Client: My target is a small ubiquitin-related modifier (SUMO) from a flowering plant: MSGVTSQPPAEEDKKPGDQSGHINLKVKGQDGNEVFFRIKRSTQLKKLMNAYCDRQSVEINSIAFLFDGRRLRGEQTPDELEMEDGDEIDAMLHQTGGSAA

The starting binder is this nanobody: AVQLQASGGGFVQPGGSLRLSCAASGFTVSLRTMGWFRQAPGKEREFVSAIFGGDGITYYADSVKGRFTISRDNSKNTVYLQMNSLRAEDTATYYCARIGGSYGGGYYEPGKYKVWGQGTQVTVSS

Structure prediction before any mutation:
Amino acid sequence: MSGVTSQPPAEEDKKPGDQSGHINLKVKGQDGNEVFFRIKRSTQLKKLMNAYCDRQSVEINSIAFLFDGRRLRGEQTPDELEMEDGDEIDAMLHQTGGSAA
Amino acid sequence: AVQLQASGGGFVQPGGSLRLSCAASGFTVSLRTMGWFRQAPGKEREFVSAIFGGDGITYYADSVKGRFTISRDNSKNTVYLQMNSLRAEDTATYYCARIGGSYGGGYYEPGKYKVWGQGTQVTVSS
Repeated sequence: MSGVTSQPPAEEDKKPGDQSGHINLKVKGQDGNEVFFRIKRSTQLKKLMNAYCDRQSVEINSIAFLFDGRRLRGEQTPDELEMEDGDEIDAMLHQTGGSAA
Repeated sequence: AVQLQASGGGFVQPGGSLRLSCAASGFTVSLRTMGWFRQAPGKEREFVSAIFGGDGITYYADSVKGRFTISRDNSKNTVYLQMNSLRAEDTATYYCARIGGSYGGGYYEPGKYKVWGQGTQVTVSS
């Protein structure tokens, strides 16, 4: 049980008000670990996924990222998924089948 | 701006029916899990029903299962709650809400929902 639940955002922080172009996203691991990212809404989520996996010292293919119970793909962006500031993403090591509920 | 507008509440006798509507603006309703919650005076807000983004799988609190039906009309960007066989204990303010992205199996928890509509009152009384 790690104490890393309040890590600072991993991404450069541009000024607030950049046409709502940046949002803060929380990635929640199965162990309760939380990592925060601040990214532009136009940025492909693979950047967030790679940064998360680098911090966890795991391979990108070992993590399923879920938003609203649905698997994310790296080429998707917060804009196309209509993500908003404060939205949360689940990170699951070895997809275990519970997220659709 | 993202907004939810719940409507359709009213006064009804036991055994009666009402249909609540939750009109969404600023986002596409079918892309997110949407829920109905209710709160009676002095009580905590409680889960009623949810419809999941994408495939539209539905879930219900045990107390309403078989009597209430959640649905959505994507062309109107609106979620509905059809309430049949209403009982006095269904009296509450009803709220619609949109999930925040992560629910970890907790789609029934109010804290997982980040966007809330104004409530609409349902009163069931003889």

Where do they meet?

Consultant: At a largely acidic patch of strands and loops. Every structure and outcome here is computationally predicted, with no binding measurements behind it. Numbering runs sequentially along each chain, not by an antibody scheme.

In the binder's CDR1 loop, Thr28, Arg32 and Thr33 engage target Glu82, Asp87 and Asp68, respectively. In CDR3, Arg98 pairs with target Glu84, while residues 100 to 103 run past target Glu88, Asp68 and Asp90.

Client: What does Gly53Tyr/Gly100Ala do?

Consultant: The modelled interface deteriorates sharply. Binder Gly53 lies at the edge of target Asp68 and Arg70, and Gly100 shares a backbone hydrogen bond with target Glu88. The variant cannot be placed reliably. Added side chains may crowd either spot, but the effects cannot be separated.

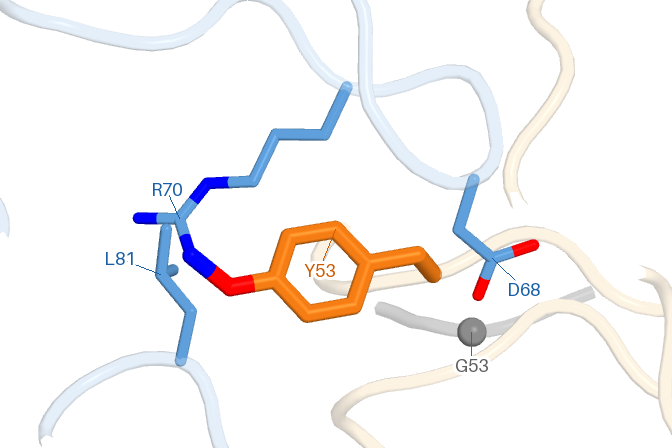
Gly53Tyr near target Asp68, Arg70 and Leu81, with the old side chain gray, the new one orange and target residues blue. These views use one predicted model apiece and draw its polar contacts as dashes; the text follows the consensus of the predictions, so the two can differ.

Client: And Gly53Ser/Ile99Leu/Gly100Arg?

Consultant: This is expected to be a weaker binder. The same glycines change, along with binder Ile99, which rests against target Asp68. Arginine might seem suited to an acidic site, but the pose is too uncertain to show any pairing.

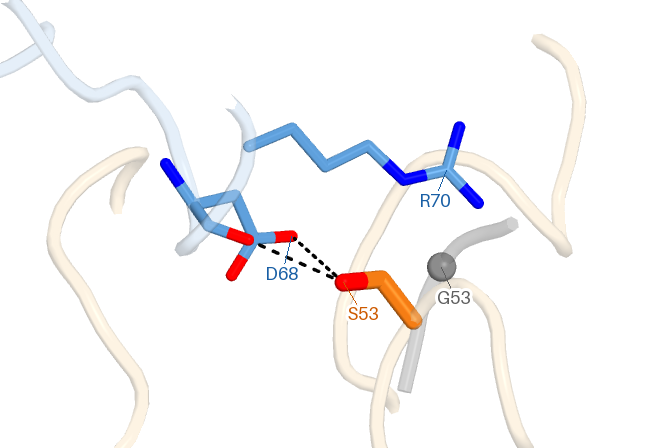
Gly53Ser beside target Asp68 and Arg70.

Client: What about Phe27Ile alone?

Consultant: The modelled interface deteriorates. Binder Phe27 only grazes target Glu82, so its contacts do not explain the result. Perhaps the ring supports the shape of CDR1.

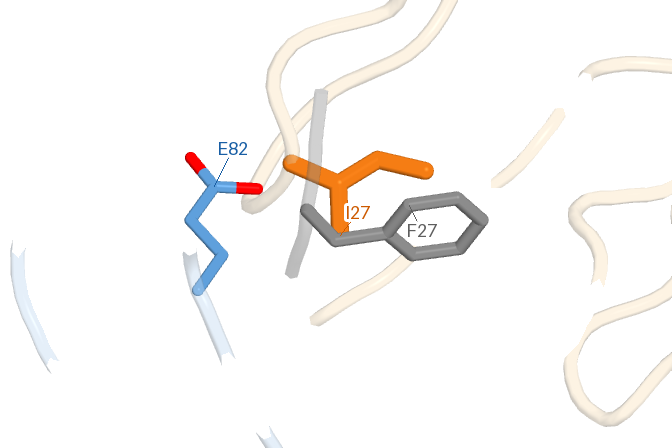
Phe27Ile near target Glu82.

Client: How does Lys114Tyr fare?

Consultant: A weaker binder is expected. Binder Lys114 makes only marginal contact with target Glu88, and tyrosine's placement is uncertain. Losing a positive charge near that carboxylate may be the cost.

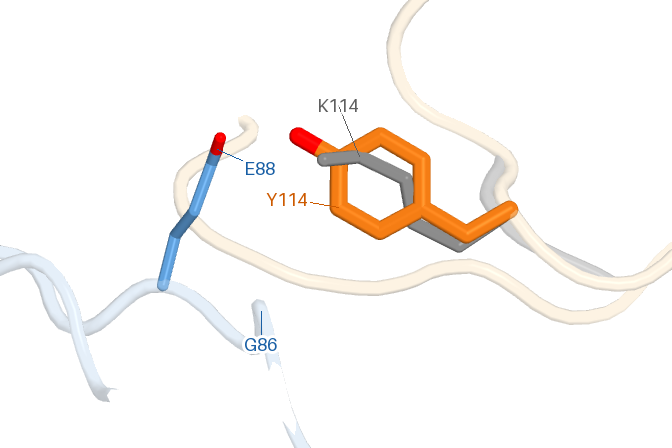
Lys114Tyr, overlaid on the earlier pose, with target Gly86 and Glu88.

Client: What happens with Gly26Ile/Arg32Thr?

Consultant: Predicted binding is much weaker. Binder Gly26 is peripheral, but Arg32 lies against target Phe67, hydrogen bonds to the Glu82 backbone and forms a salt bridge with Asp87. Short, neutral threonine is unlikely to do all that, although the other swap may contribute.

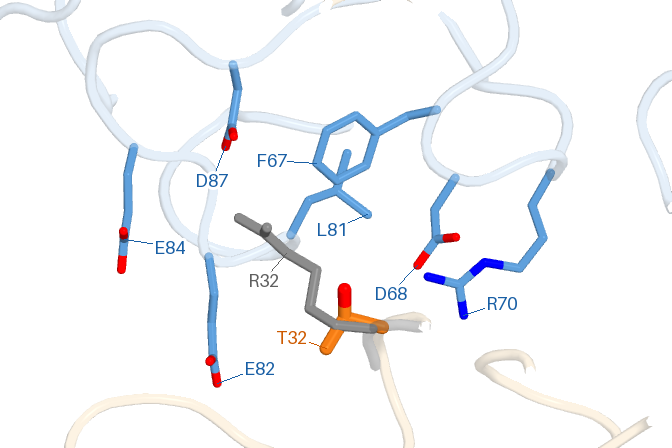
Arg32Thr, overlaid on the earlier pose, with target Phe67, Glu82 and Asp87.

Client: And Arg98Tyr?

Consultant: The modelled interface deteriorates badly. Tyrosine cannot replace the salt bridge to target Glu84, and no dependable pose emerges. This single swap suggests that the charge pair is an anchor.

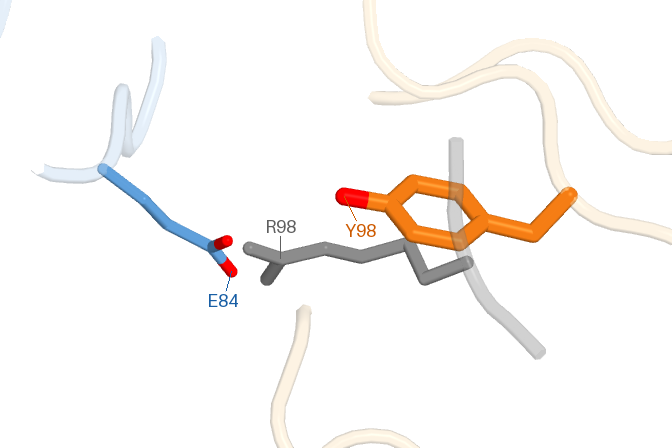
Arg98Tyr beside target Glu84.

Client: What does Gly104Leu do?

Consultant: It is expected to make a stronger binder, and becomes the current lead. Glycine hardly reaches target Asp90, whereas leucine settles against both Asp90 and Met92. Methionine offers nonpolar surface within this charged site, and covering it plausibly explains the gain.

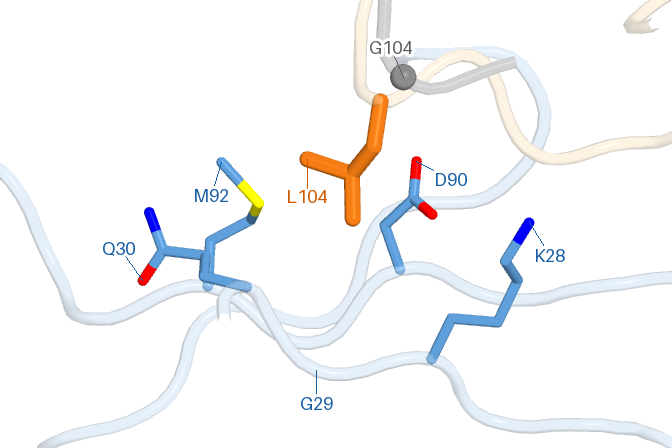
Gly104Leu among target Lys28, Gln30, Asp90 and Met92.

Client: What if Gly54Ser is added?

Consultant: The modelled interface is about as good as before, so the swap is not kept. Serine makes fuller contact with target Arg70 than glycine does, and binder Leu104 reaches target Lys28. Extra contact does not automatically bring a benefit.

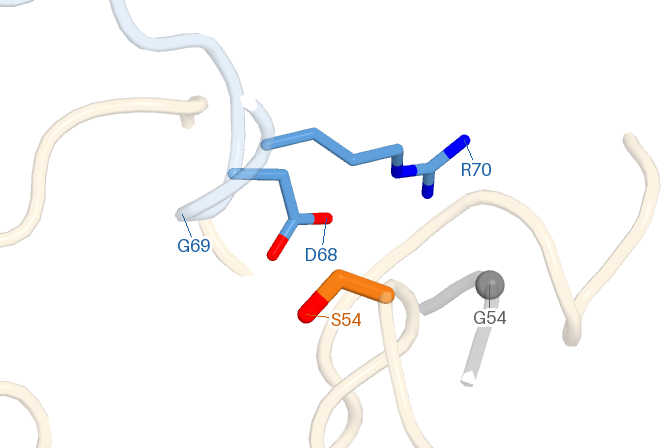
Gly54Ser near target Asp68, Gly69 and Arg70.

Client: How about Gly101Leu/Ser102Asp/Lys112Arg?

Consultant: That design is expected to be a far weaker binder. In the current lead, Gly101 bonds to the backbone of target Asp68, and Ser102 touches target Glu88 and hydrogen bonds to Asp90. With no reliable new pose, I can only infer that leucine crowds the backbone and aspartate repels those acids. Arginine at 112 also retains a positive charge where target Lys28 is close.

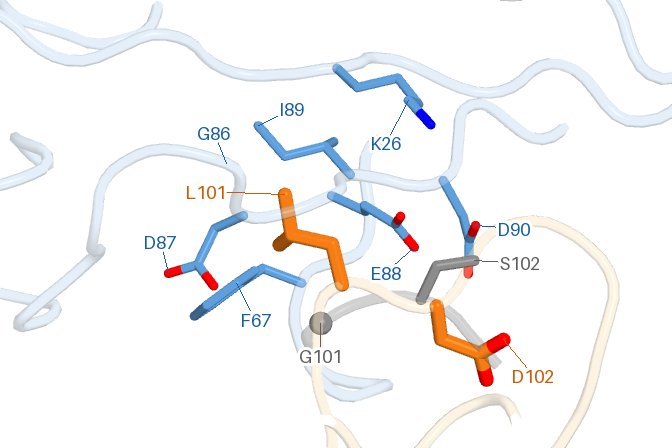
Gly101Leu/Ser102Asp, overlaid on the earlier pose, with target Phe67, Glu88 and Asp90.

Client: And Gly54Ala/Tyr103Leu?

Consultant: The modelled interface improves greatly, and both swaps join Leu104 in the current lead. Alanine rests against target Arg70, which also gains a hydrogen bond from the backbone of binder Ser30. Leucine gives up tyrosine's contact with target Gly69 and its bond to the Asp68 backbone, but still touches Asp68 and keeps its own backbone bond to Asp90. Compact nonpolar side chains may simply fit better, though neither swap can take sole credit.

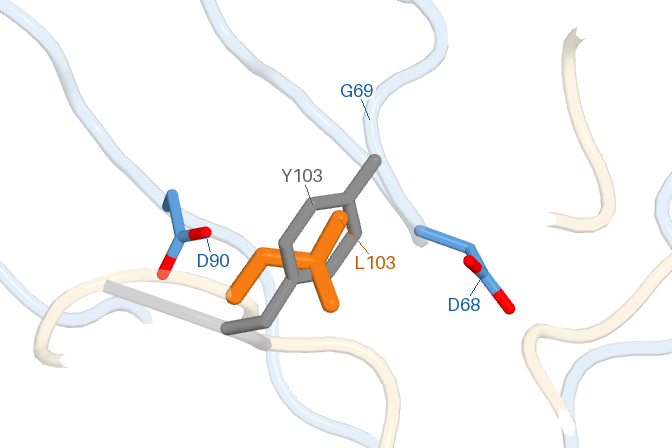
Tyr103Leu with target Asp68, Gly69 and Asp90.

Client: What comes of Thr33Lys/Leu103Thr/Lys114Arg?

Consultant: A much weaker binder is predicted. Binder Thr33 holds target Asp68 through both backbone and side chain, a short-range arrangement that lysine probably cannot copy despite its attractive charge. Threonine at 103 also offers less nonpolar surface. The pose is unresolved, and arginine's share at 114 is unknown.

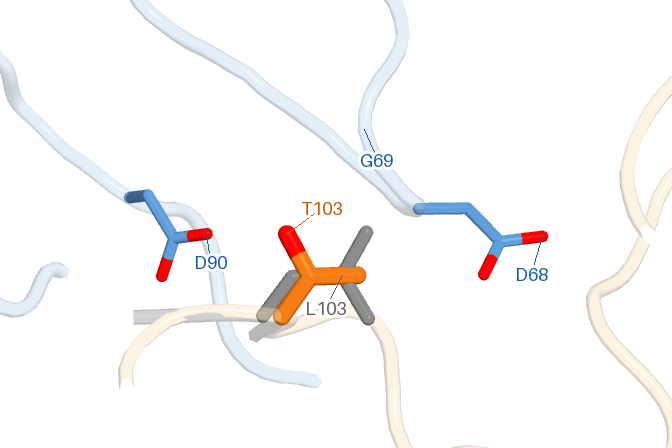
Leu103Thr with target Asp68, Gly69 and Asp90.

Client: What about Phe52Gln/Ile57Ser/Lys112Asp?

Consultant: This is expected to be a stronger binder, and all three swaps enter the current lead. Binder Lys112 faces a like charge in target Lys28; aspartate forms a salt bridge with it instead, although target Glu88 is close. Binder Ser102 and Leu104 also gain contact with that lysine.

The charge reversal is the likeliest explanation, but it is not isolated. Binder Gln52 just brushes target Asp68 and Gly69, where phenylalanine has no consistent contact, and position 57 has none before or after.

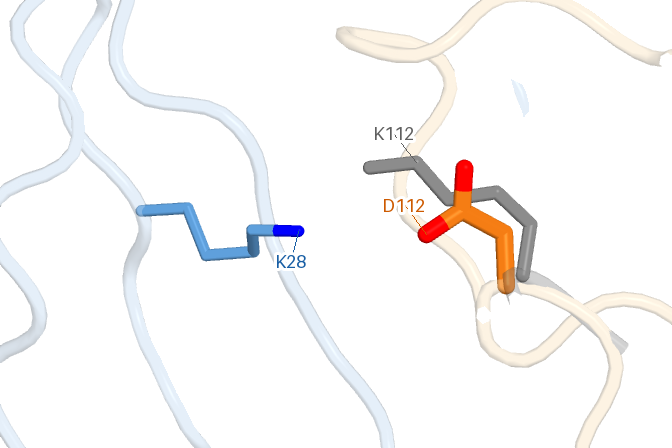
Lys112Asp beside target Lys28.

Client: How does Phe27Arg/Leu31Lys/Thr33Lys fare?

Consultant: The modelled interface deteriorates severely. Binder Leu31 normally leans on target Glu82 while its backbone bonds to Arg70, Thr33 grips target Asp68, and Phe27 sits at the rim. The variant has no trustworthy placement, suggesting that added positive charge cannot substitute for local fit.

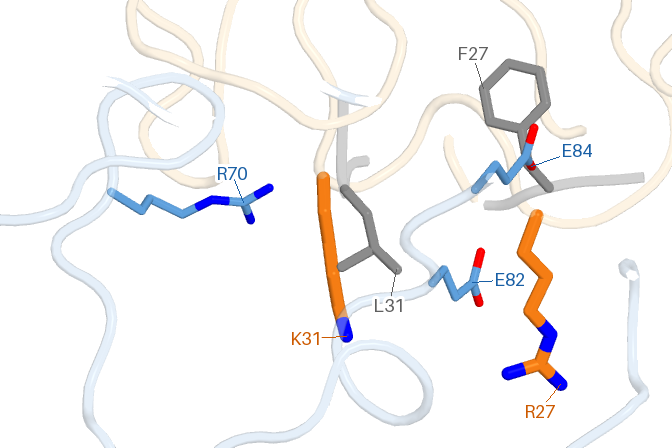
Leu31Lys/Phe27Arg, overlaid on the earlier pose, with target Arg70, Glu82 and Glu84.

Client: And Ile99Leu/Gly100Tyr/Gly101Phe?

Consultant: Expect a far weaker binder. Binder Ile99 now only skims target Asp68, but the glycines bond backbone to backbone with target Glu88 and Asp68. Aromatic rings probably obstruct that close approach, though the new geometry is uncertain.

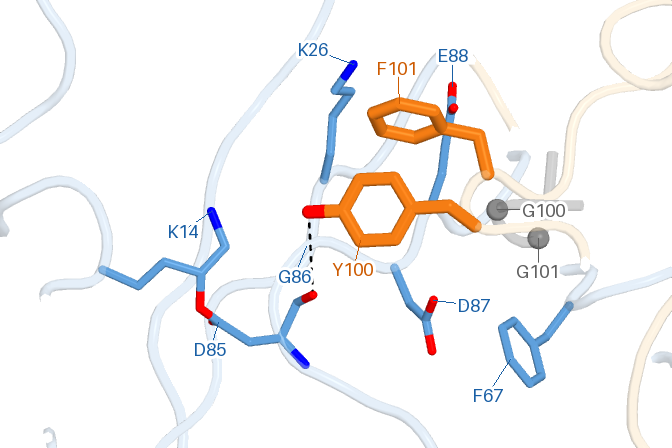
Gly100Tyr/Gly101Phe near target Phe67, Asp87 and Glu88.

Client: What does Thr28Phe/Arg32Asn/Ser102Lys do?

Consultant: Predicted binding falls steeply. The swaps remove the hydroxyl that bonds to target Glu82, the charge that pairs with Asp87 and the hydroxyl that bonds to Asp90. No convincing pose remains, and any of these losses could be responsible.

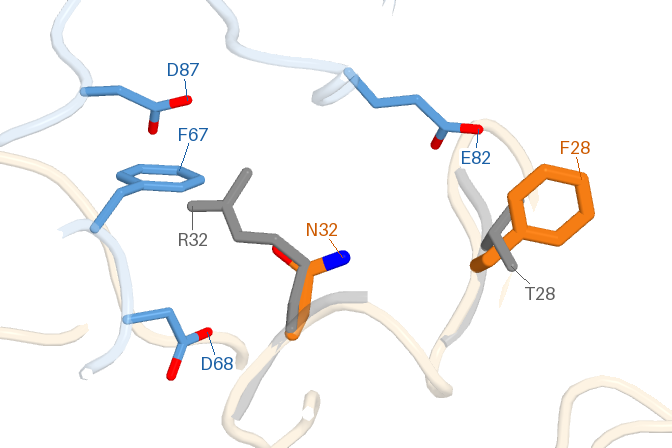
Arg32Asn/Thr28Phe, overlaid on the earlier pose, with target Phe67, Glu82 and Asp87.

Client: How about Ala54Tyr/Leu103Glu/Leu104Ser?

Consultant: The modelled interface deteriorates greatly. Tyrosine keeps alanine's contact with target Arg70, but glutamate puts a negative charge beside target Asp68. Serine trades leucine's spread across target Lys28, Gln30, Asp90 and Met92 for a hydrogen bond to Lys28, which binder Ser102 also gains. Those bonds apparently fail to offset repulsion and lost packing.

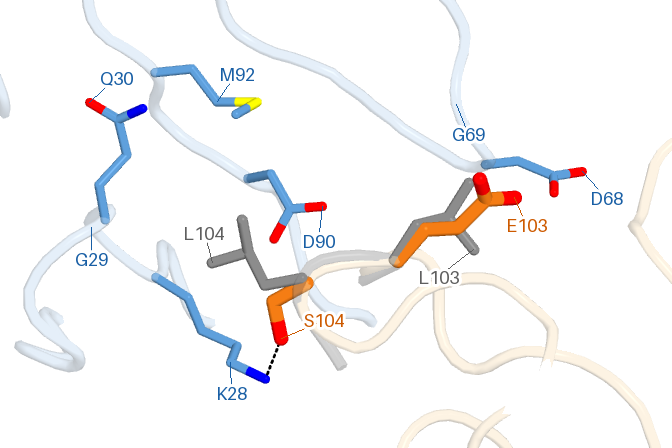
Leu104Ser/Leu103Glu among target Lys28, Asp68, Asp90 and Met92.

Client: And Gly101Lys by itself?

Consultant: It is expected to be a much weaker binder. The backbone bond to target Asp68 disappears, and lysine scarcely reaches Glu88. Binder Gly100 loses its backbone bond to target Glu88, although Ser102 gains one, and both Ser102 and Leu104 leave target Lys28. One added side chain seems to displace this whole stretch of CDR3.

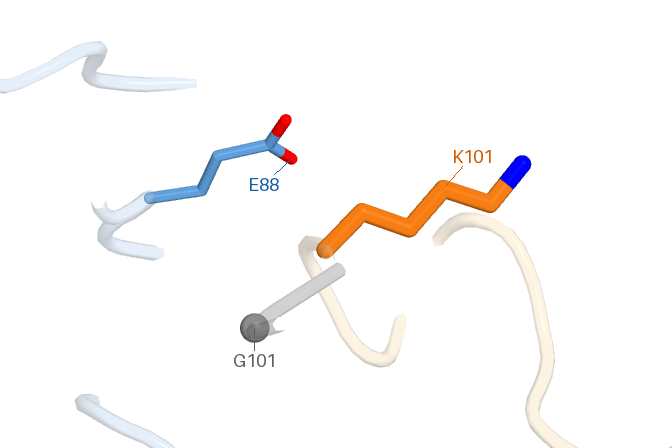
Gly101Lys near target Glu88, with the old binder overlaid on the new pose.

Client: What happens with Ala54Gly/Gly100Phe/Leu103Tyr?

Consultant: The modelled interface deteriorates sharply. Two swaps undo the favorable pair that contacts target Arg70 and Asp68, while phenylalanine adds bulk where the binder's backbone meets target Glu88. Both changes plausibly hurt, but there is no reliable pose to inspect.

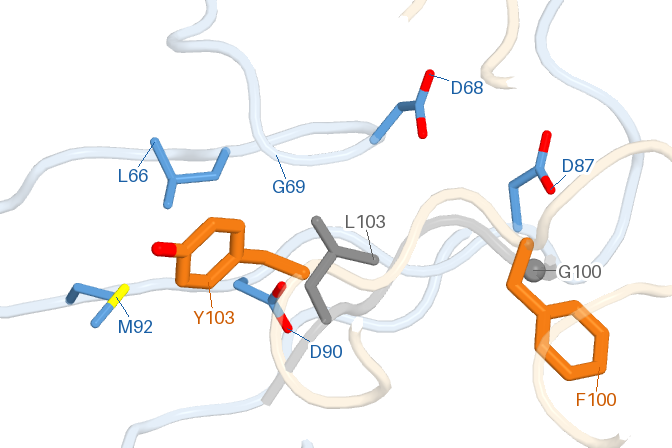
Leu103Tyr/Gly100Phe near target Asp68, Gly69, Asp87 and Asp90.

Client: Which design is best overall?

Consultant: The one carrying Phe52Gln/Gly54Ala/Ile57Ser/Tyr103Leu/Gly104Leu/Lys112Asp. It is expected to be a far stronger binder than the start, and its interface is modelled with confidence.

Its sequence is: AVQLQASGGGFVQPGGSLRLSCAASGFTVSLRTMGWFRQAPGKEREFVSAIQGADGSTYYADSVKGRFTISRDNSKNTVYLQMNSLRAEDTATYYCARIGGSLLGGYYEPGDYKVWGQGTQVTVSS

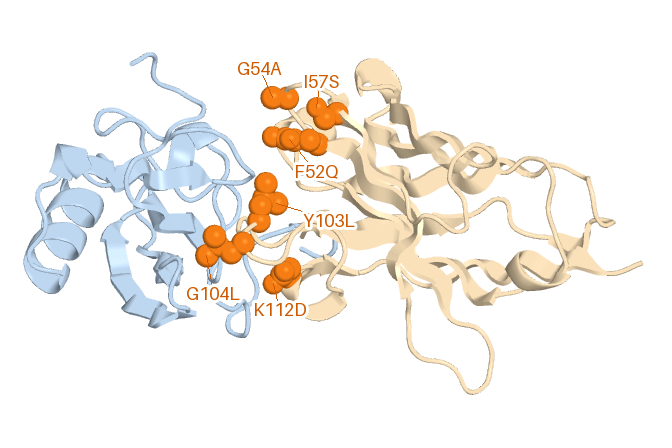
The final complex, with the target pale blue, the binder pale orange and side chains that differ from the start as orange spheres.

Client: So what does this target want from a binder?

Consultant: The predictions favor precisely placed polar partners for its acids. Binder Arg32, Arg98 and Lys114 form salt bridges with target Asp87, Glu84 and Glu88, respectively. The small hydroxyl side chains of binder Thr28, Thr33 and Ser102 serve target Glu82, Asp68 and Asp90. Of these positions, only 98 and 114 are supported by single swaps.

They also favor glycine at binder positions 100 and 101, where the two backbones meet, with the cleanest evidence at 101. Around that core, they prefer modest nonpolar side chains: leucine at 104 against target Met92 and, as a pair, leucine at 103 against target Asp68 and alanine at 54 against target Arg70. Aspartate at binder position 112 appears to suit target Lys28, so the nearest charge deserves more attention than the site's overall acidity.

The predictions argue against bulk at those two glycines, acidic side chains at binder positions 102 and 103, replacing binder Phe27 just because it makes little contact, and adding positive charge at the expense of an existing hydrogen bond.